Student: The target is acyl-CoA synthetase from Acetobacter, possibly just one domain of it: MPHLFRTLGLFCATITATPALAQDTPPATSAQMYTGSMAGGQGTLKLVQTGDETFAEVSVVGDTCAGSAEGAAARHGTTWVVTTDPEYNGQSCRITFRMGAHGVIGSEEQNCAPYHNGACAFTHAQLARTAQ

The starting nanobody, numbered sequentially along its chain, is: QVQLQESGGGLVQAGGSLRLSCAASGNIRRALLIGWYRQAPGKEREFVAGILWFGITLYADSVKGRFTISRDNAKNTVYLQMNSLKPEDTAVYYCAVIRPGPGGSGSSRMYWGQGTQVTVSS

Co-folded model of the target and the binder:
């Protein structure tokens, strides 16, 4: 008998005043950064995943050149493919990153000339996974 | 066209601070990079700090933790706060803007300011 009242003092189950997390809570978001080199300079790849969608931000910065692009990212086996919106002559810049165990081990690009200058390009990426 | 005007350079003692400003005229929306480069006498121009169009900031290793880049879009201005200055930071500092190339016609274009002298004495 005595345990009924005291254990049910946590009957703060009537403390239904604690609102449950609502469905309007944003989808879970995670980010992963990779840093190292690309053609012509210091390179970065940032992947931001929200629910089932992934968005990428890509950059390269050299002593006299730079580049940056952003777009939807899709995983295909051991690659990530980043595709920009079609801004220049209706064409998208496409960047393919090859993934190894510890980061990016190579990259290629298509139609990306408007997104960089000089010796900088999004090719030849060698990027290590870094802390967020 | 983009025109860039630097200001805020000068002479400062080692350990001191300066704030550089770069006022831009023209359209710098969607710039791939807005930033600062520097050139010491007898050396190649080198990257110092930059802001990518999606907001990520980048720093050369030699200035990380000492320099901070920021922008004020309302004034169309980029700033470089330089703290804990060293004699090795002595250089002409250039503002730079890199914009996407014209539709499908080639590489992006780079615009430079005329530069501002920073001299750090021992």
């Amino acid at each position: 008998m005595p345990h009924l009242f005291r254990t049910l003092g946590l009957f703060c189950a009537t403390i239904t005043a604690t609102p449950a997390l609502a469905q309007d809570t944003p989808p879970a978001t995670s980010a992963q950064m990779y840093t190292g080199s690309m053609a012509g300079g210091q390179g970065t790849l940032k992947l931001v995943q929200t629910g089932d969608e992934t968005f990428a931000e890509v950059s390269v910065v050299g002593d006299t050149c730079a580049g940056s692009a952003e777009g939807a990212a899709a995983r295909h086996g051991t690659t990530w493919v980043v595709t920009t919106d079609p801004e220049y002559n209706g064409q998208s810049c496409r960047i393919t990153f090859r993934m190894g165990a510890h980061g990016v081990i190579g990259s290629e690009e298509q139609n990306c000339a408007p997104y960089h200058n000089g010796a900088c390009a999004f090719t030849h990426a060698q990027l290590a996974r870094t802390a967020q | 066209q983009v025109q860039l005007q630097e200001s805020g350079g000068g002479l400062v003692q080692a350990g001191g601070s300066l704030r550089l400003s770069c006022a831009a005229s023209g359209n710098i929306r969607r710039a791939l990079l807005i930033g600062w480069y520097r050139q010491a006498p007898g050396k190649e121009r080198e990257f110092v700090a930059g802001i990518l169009w999606f907001g990520i900031t980048l720093y050369a290793d030699s200035v990380k933790g000492r320099f901070t880049i920021s922008r004020d879009n309302a004034k169309n201005t980029v700033y470089l706060q330089m703290n804990s200055l060293k004699p090795e930071d002595t250089a002409v500092y250039y503002c730079a803007v890199i914009r996407p190339g014209p539709g499908g016609s080639g590489s992006s274009r780079m615009y430079w300011g005329q530069g501002t002298q920073v001299t750090v004495s021992s």

All structures and binding effects discussed here are predicted rather than measured.

Is predicted binding better after L33V, or not?

Tutor: It's worse. Leu33, in the binder's CDR1, rests against target Ala66, and with valine there is no reliable model of the complex. The shorter side chain may fall short of that surface. The starting design remains the current lead.

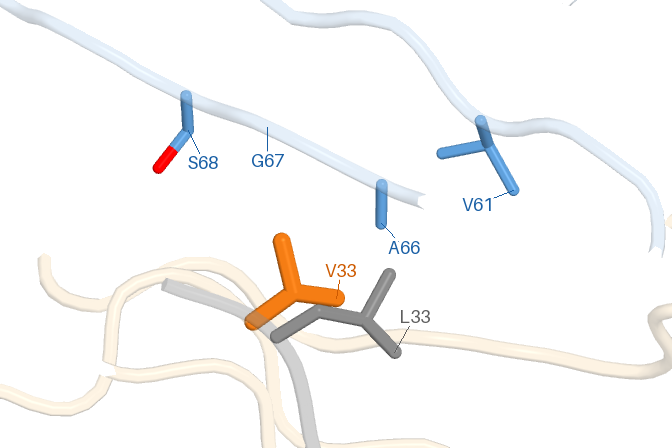
L33V near target Val61, Ala66 and Ser68, with the old side chain gray, the new one orange and target residues blue. In every panel, a dashed line is a polar contact in that particular model; the text goes by what most predictions agree on, which may be fewer bonds.

Student: Rate L32K/G103L: helps, hurts, or neutral?

Tutor: It's predicted to hurt. In the current lead, CDR1 Leu32 lies against target Tyr115 and makes a backbone hydrogen bond to target Ser68, while the backbone of CDR3 Gly103 bonds to target Asn89. The mutant can't be placed with confidence. Either the new charge or the added bulk could be responsible, and neither edit is kept.

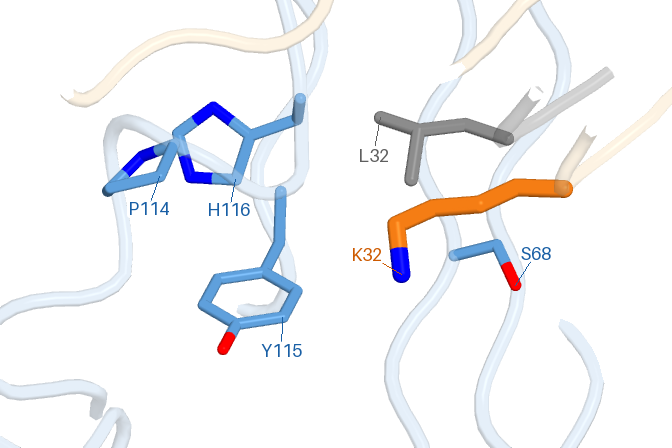
L32K beside target Ser68, Pro114, Tyr115 and His116.

Student: Is the F54Y/I98P/S107I/M110L mutant worse at binding than the current lead?

Tutor: Yes, it's modelled as worse, and its position is uncertain. Before the edits, CDR2 Phe54 meets target Glu57, Ser68 and Glu70. In CDR3, Ile98 contacts target Ala66, Met110 contacts target Thr64, and Ser107 only skims the surface. Proline might distort the loop, but its effect isn't isolated.

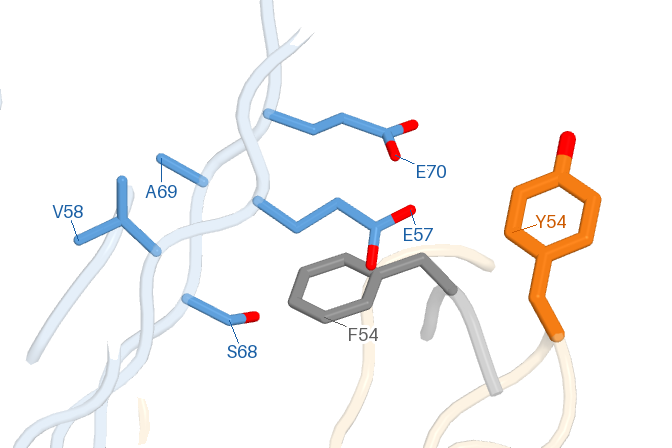
F54Y, overlaid on the earlier design's pose, near target Glu57, Ser68 and Glu70.

Student: I was wondering whether I98R/S108A makes this a weaker binder.

Tutor: Yes, weaker in the prediction, with no dependable pose. Arginine puts a long, charged side chain where binder Ile98 meets the methyl group of target Ala66, plausibly a poor match. The other edit removes the hydroxyl of CDR3 Ser108, a residue that hydrogen-bonds to the backbone of target His116.

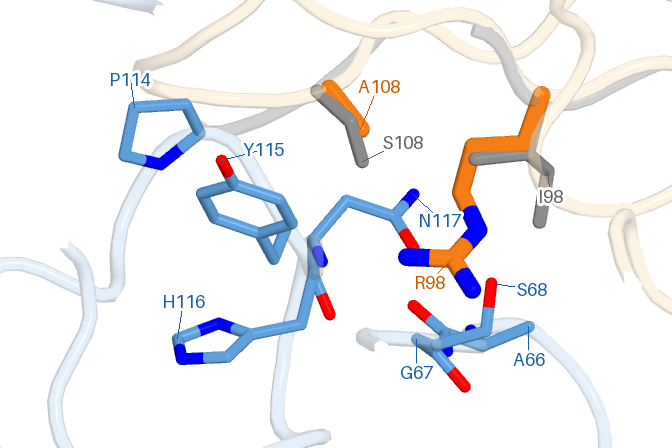
I98R/S108A, overlaid on the earlier design's pose, near target Ala66, His116 and Asn117.

Student: Is binding better after L58Y/Y59L/P100V/S107Y, or not?

Tutor: It's expected to be worse. In CDR2, Leu58 grazes the target and Tyr59 makes no lasting contact. In CDR3, Ser107 is peripheral, but Pro100 leans on target Tyr88. Losing that rigid ring might matter, though the mutant's placement is too uncertain to tell.

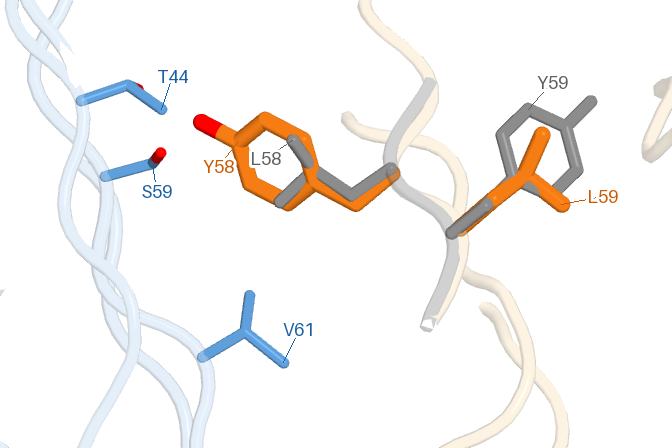
L58Y/Y59L, overlaid on the earlier design's pose, near target Thr44, Ser59 and Val61.

Student: Does S107G help, hurt, or make no difference?

Tutor: It hurts predicted binding, so the starting design is still the current lead. Binder Ser107 only brushes target Ala113, His116 and Asn117, yet the mutant has no convincing pose. Those light contacts don't explain the loss.

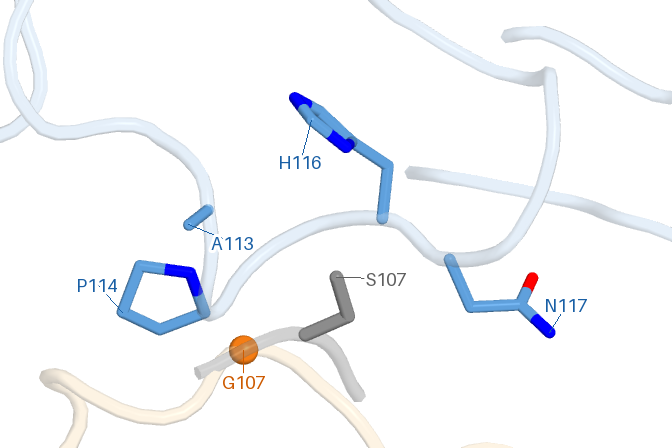
S107G near target Ala113, His116 and Asn117.

Student: Is the mutant with only S108A worse than the current lead?

Tutor: No, it's predicted to bind better and becomes the current lead. Binder Ala108 gives up serine's side-chain hydrogen bond but stays against target His116, keeps their backbone-to-backbone bond and adds one with target Ala113. Binder Trp53 also gains a hydrogen bond to target Glu70. A methyl group may let the backbones pair more comfortably. This also points to I98R as the likely problem in I98R/S108A.

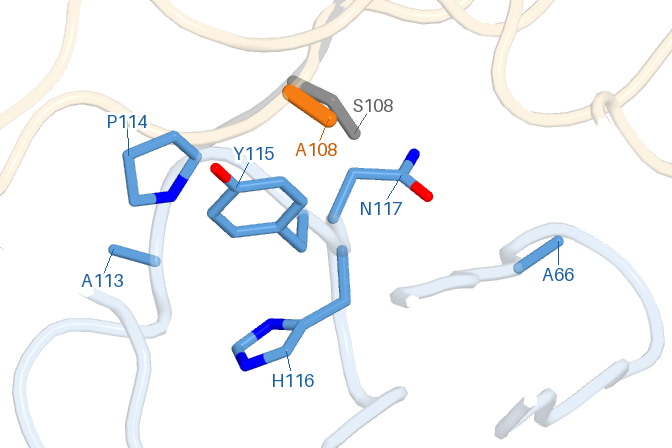
S108A beside target Ala113, Tyr115 and His116.

Student: Could you tell me whether L52I/S107Y weakens binding?

Tutor: Not weaker, just about equivalent in the prediction, so it isn't kept. CDR2 position 52 contacts target Ser59 with either side chain. Binder Tyr107 settles against target Ala113 and His116, but binder Trp53 loses its hold on target Glu70. The gain and loss may cancel.

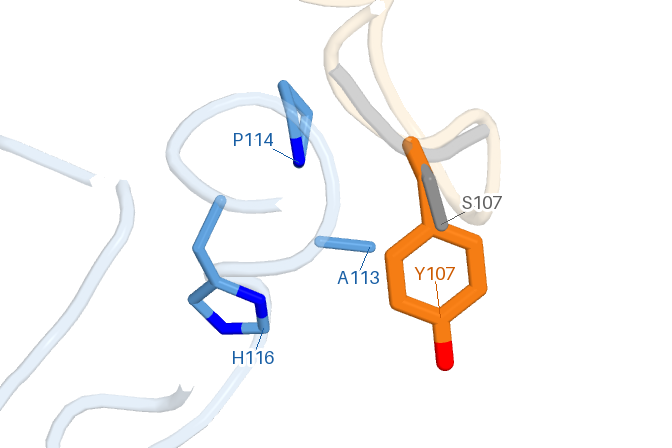
S107Y beside target Ala113, Pro114 and His116.

Student: Is binding better after I98L, or not?

Tutor: Far better, as modelled, and this becomes the current lead. Where binder Ile98 met target Ala66, leucine also reaches target Gly67 and Asn117. Binder Met110 shifts from target Thr64 to Cys65, and framework Trp112 takes up the Thr64 contact. Leucine is the same size as isoleucine but branches farther from the backbone, so shape is probably what counts.

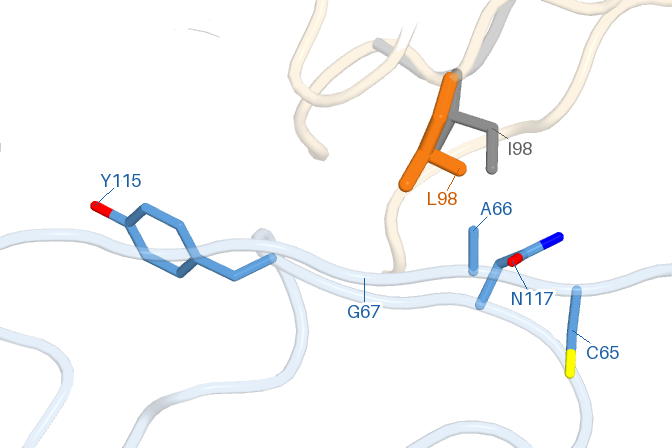
I98L among target Ala66, Gly67 and Asn117.

Student: Rate W53R/F54R: helps, hurts, or neutral?

Tutor: It helps computed binding, and both edits carry forward. In CDR2, Trp53 lay against target Glu70, whereas Arg53 only skirts it and Glu87. Binder Arg54 retains phenylalanine's contacts with target Glu57 and Glu70, adds target Phe55 and forms a salt bridge with Glu70. Positive charge seems to suit this acidic patch, though neither edit can take sole credit.

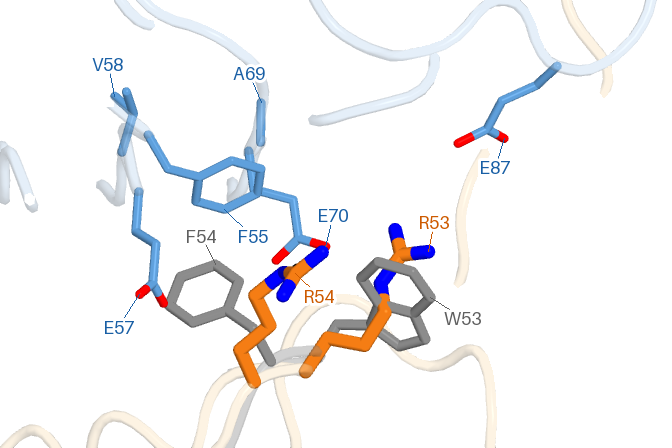
W53R/F54R near target Phe55, Glu57, Glu70 and Glu87.

Student: Is the I56T/R99M/S105G/S107P mutant worse than the current lead?

Tutor: No, it's expected to bind better, and it takes over. CDR2 Ile56 simply pressed against target Lys46 and Glu57, while threonine hydrogen-bonds to both. In CDR3, position 99 still has no stable contact, and 105 and 107 remain marginal. A hydroxyl beside charged residues is a plausible explanation, but changes in loop shape could contribute too.

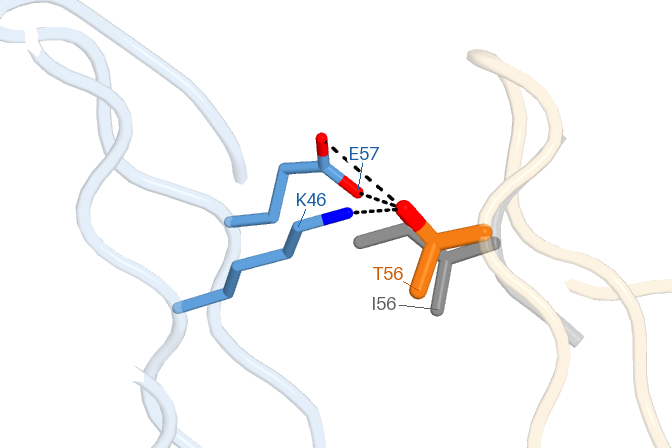
I56T beside target Lys46 and Glu57.

Student: I was wondering whether G101L makes the binder weaker.

Tutor: No, it's predicted to be about equivalent, and it isn't adopted. CDR3 Gly101 has a backbone hydrogen bond with target Pro114, while leucine merely grazes target Tyr88. Binder Ala108 also loses its bond to target Ala113 and its contact with Tyr115. The contacts don't explain why this costs so little.

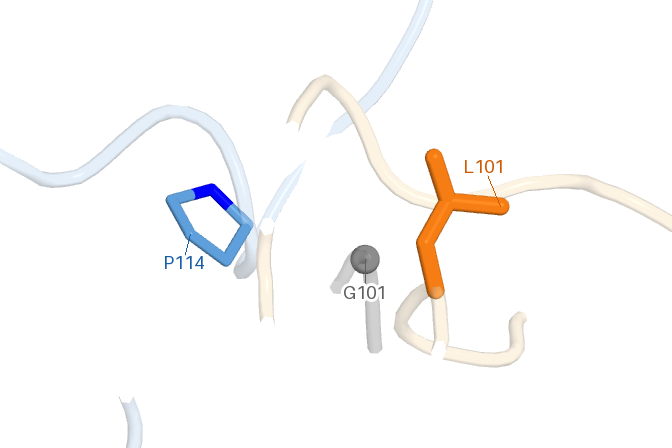
G101L beside target Pro114.

Student: Is binding better after L52Y/R54F, or not?

Tutor: It's modelled as worse, so the current lead stands. Binder Tyr52 reaches target Ser68 as well as Ser59. Binder Phe54 still touches target Glu70 but loses the salt bridge and the contact with target Phe55. Binder Arg53 picks up that bridge, yet Thr56 loses its bond to target Lys46, and CDR3 loses some packing. Relocating the salt bridge apparently isn't enough, or the bulkier tyrosine disturbs the fit.

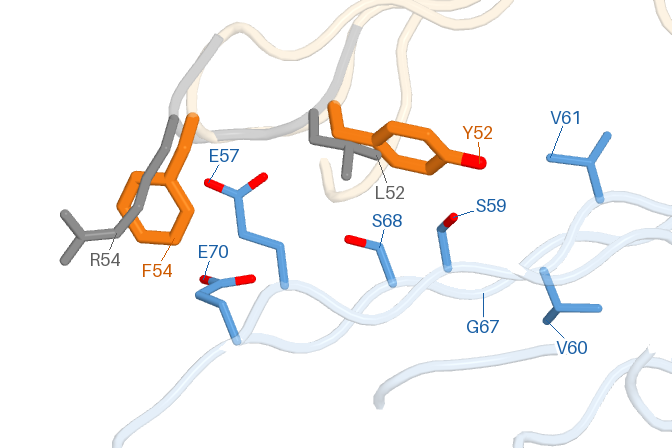
L52Y/R54F near target Glu57, Ser59, Ser68 and Glu70.

Student: How would you rate R54N/T56Y/L98W/P102L?

Tutor: It hurts predicted binding greatly. Binder Asn54 trades the salt bridge for a hydrogen bond to target Glu57. Binder Tyr56 abandons threonine's hydrogen bonds and lies against target Met33, Thr35 and Thr44. Binder Trp98 contacts target Ala66 and Asn117 but not Gly67, and CDR3 Leu102 loses proline's faint touch on target Pro114. The backbone bonds from binder Leu32 and Gly101 also go. The large rings may shift the whole interface, though no single edit can be blamed.

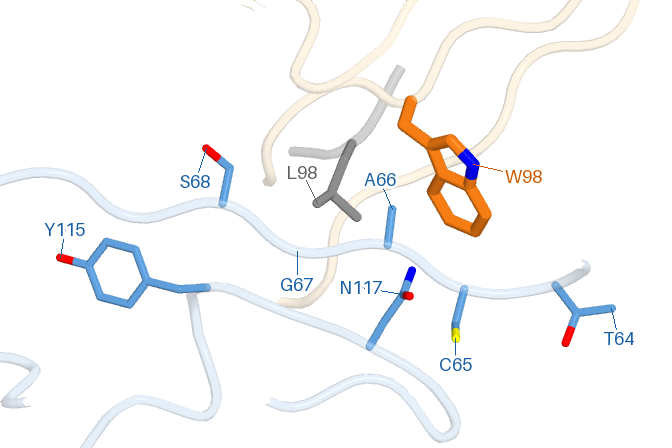
L98W among target Ala66, Gly67, Tyr115 and Asn117.

Student: Is the P102A mutant worse than the current lead?

Tutor: No, their predicted binding is comparable, and proline stays. Binder position 102 swaps a glancing contact with target Pro114 for one with Tyr88, and framework Arg45 gains contact with target Thr64. This side chain seems to contribute little.

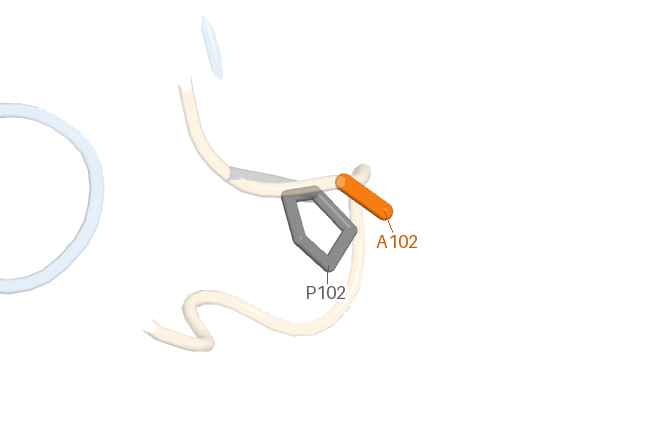
P102A, with no target residue close enough to be drawn.

Student: Could you tell me whether P102I makes a weaker binder?

Tutor: It's computed to be about the same, so it isn't kept. Binder Ile102 has no persistent target contact, and Leu32 loses its backbone bond to target Ser68 without evident cost. Position 102 is probably tolerant because it lies at the edge of the interface.

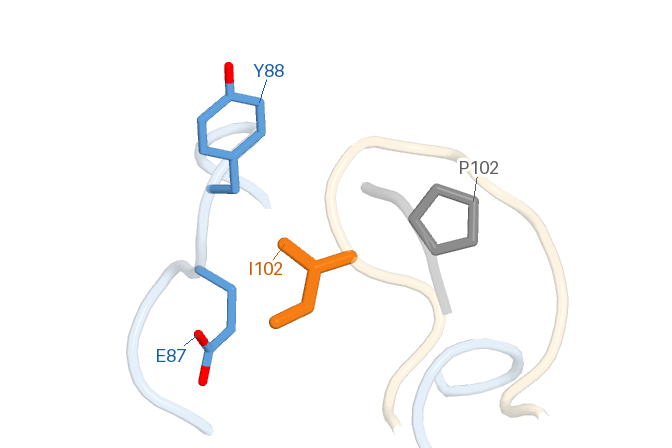
P102I near target Glu87 and Tyr88.

Student: Which design is best overall?

Tutor: The one carrying W53R/F54R/I56T/I98L/R99M/S105G/S107P/S108A. It has a confidently modelled interface and is predicted to bind far better than the start: QVQLQESGGGLVQAGGSLRLSCAASGNIRRALLIGWYRQAPGKEREFVAGILRRGTTLYADSVKGRFTISRDNAKNTVYLQMNSLKPEDTAVYYCAVLMPGPGGGGPARMYWGQGTQVTVSS

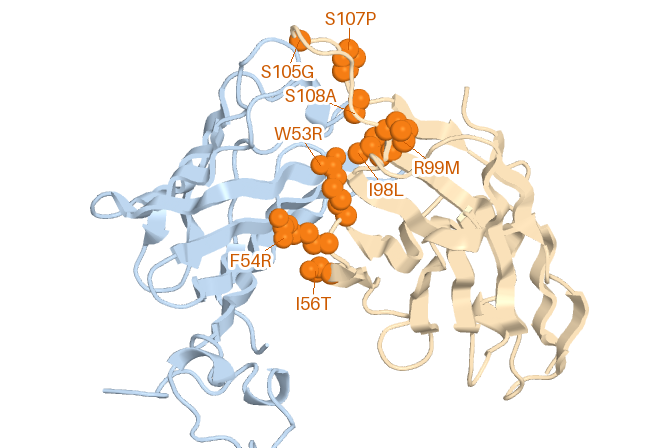
The final complex, with the target pale blue, the binder pale orange and side chains that differ from the start as orange spheres.

Student: What does this target want from a binder?

Tutor: The predictions favor leucine at binder position 98, fitted against target Ala66 and Gly67, and alanine at 108, pairing its backbone with target Ala113 and His116. Each has support from a single edit. Combined edits favor arginine at binder position 54, facing target Glu70, and a small hydrogen-bonding side chain at 56, beside target Lys46 and Glu57.

Around these, the favored design retains binder Arg30's salt bridge to target Glu87, binder Tyr37's hydrogen bonding to the target backbone, and nonpolar contacts from binder Leu32, Phe47, Leu52 and Met110, joined by Trp112. The predictions argue against valine at binder position 33 and glycine at 107. Less certainly, since other edits came along, they also discourage lysine at 32, tyrosine at 52 or 56, and proline, arginine or tryptophan at 98.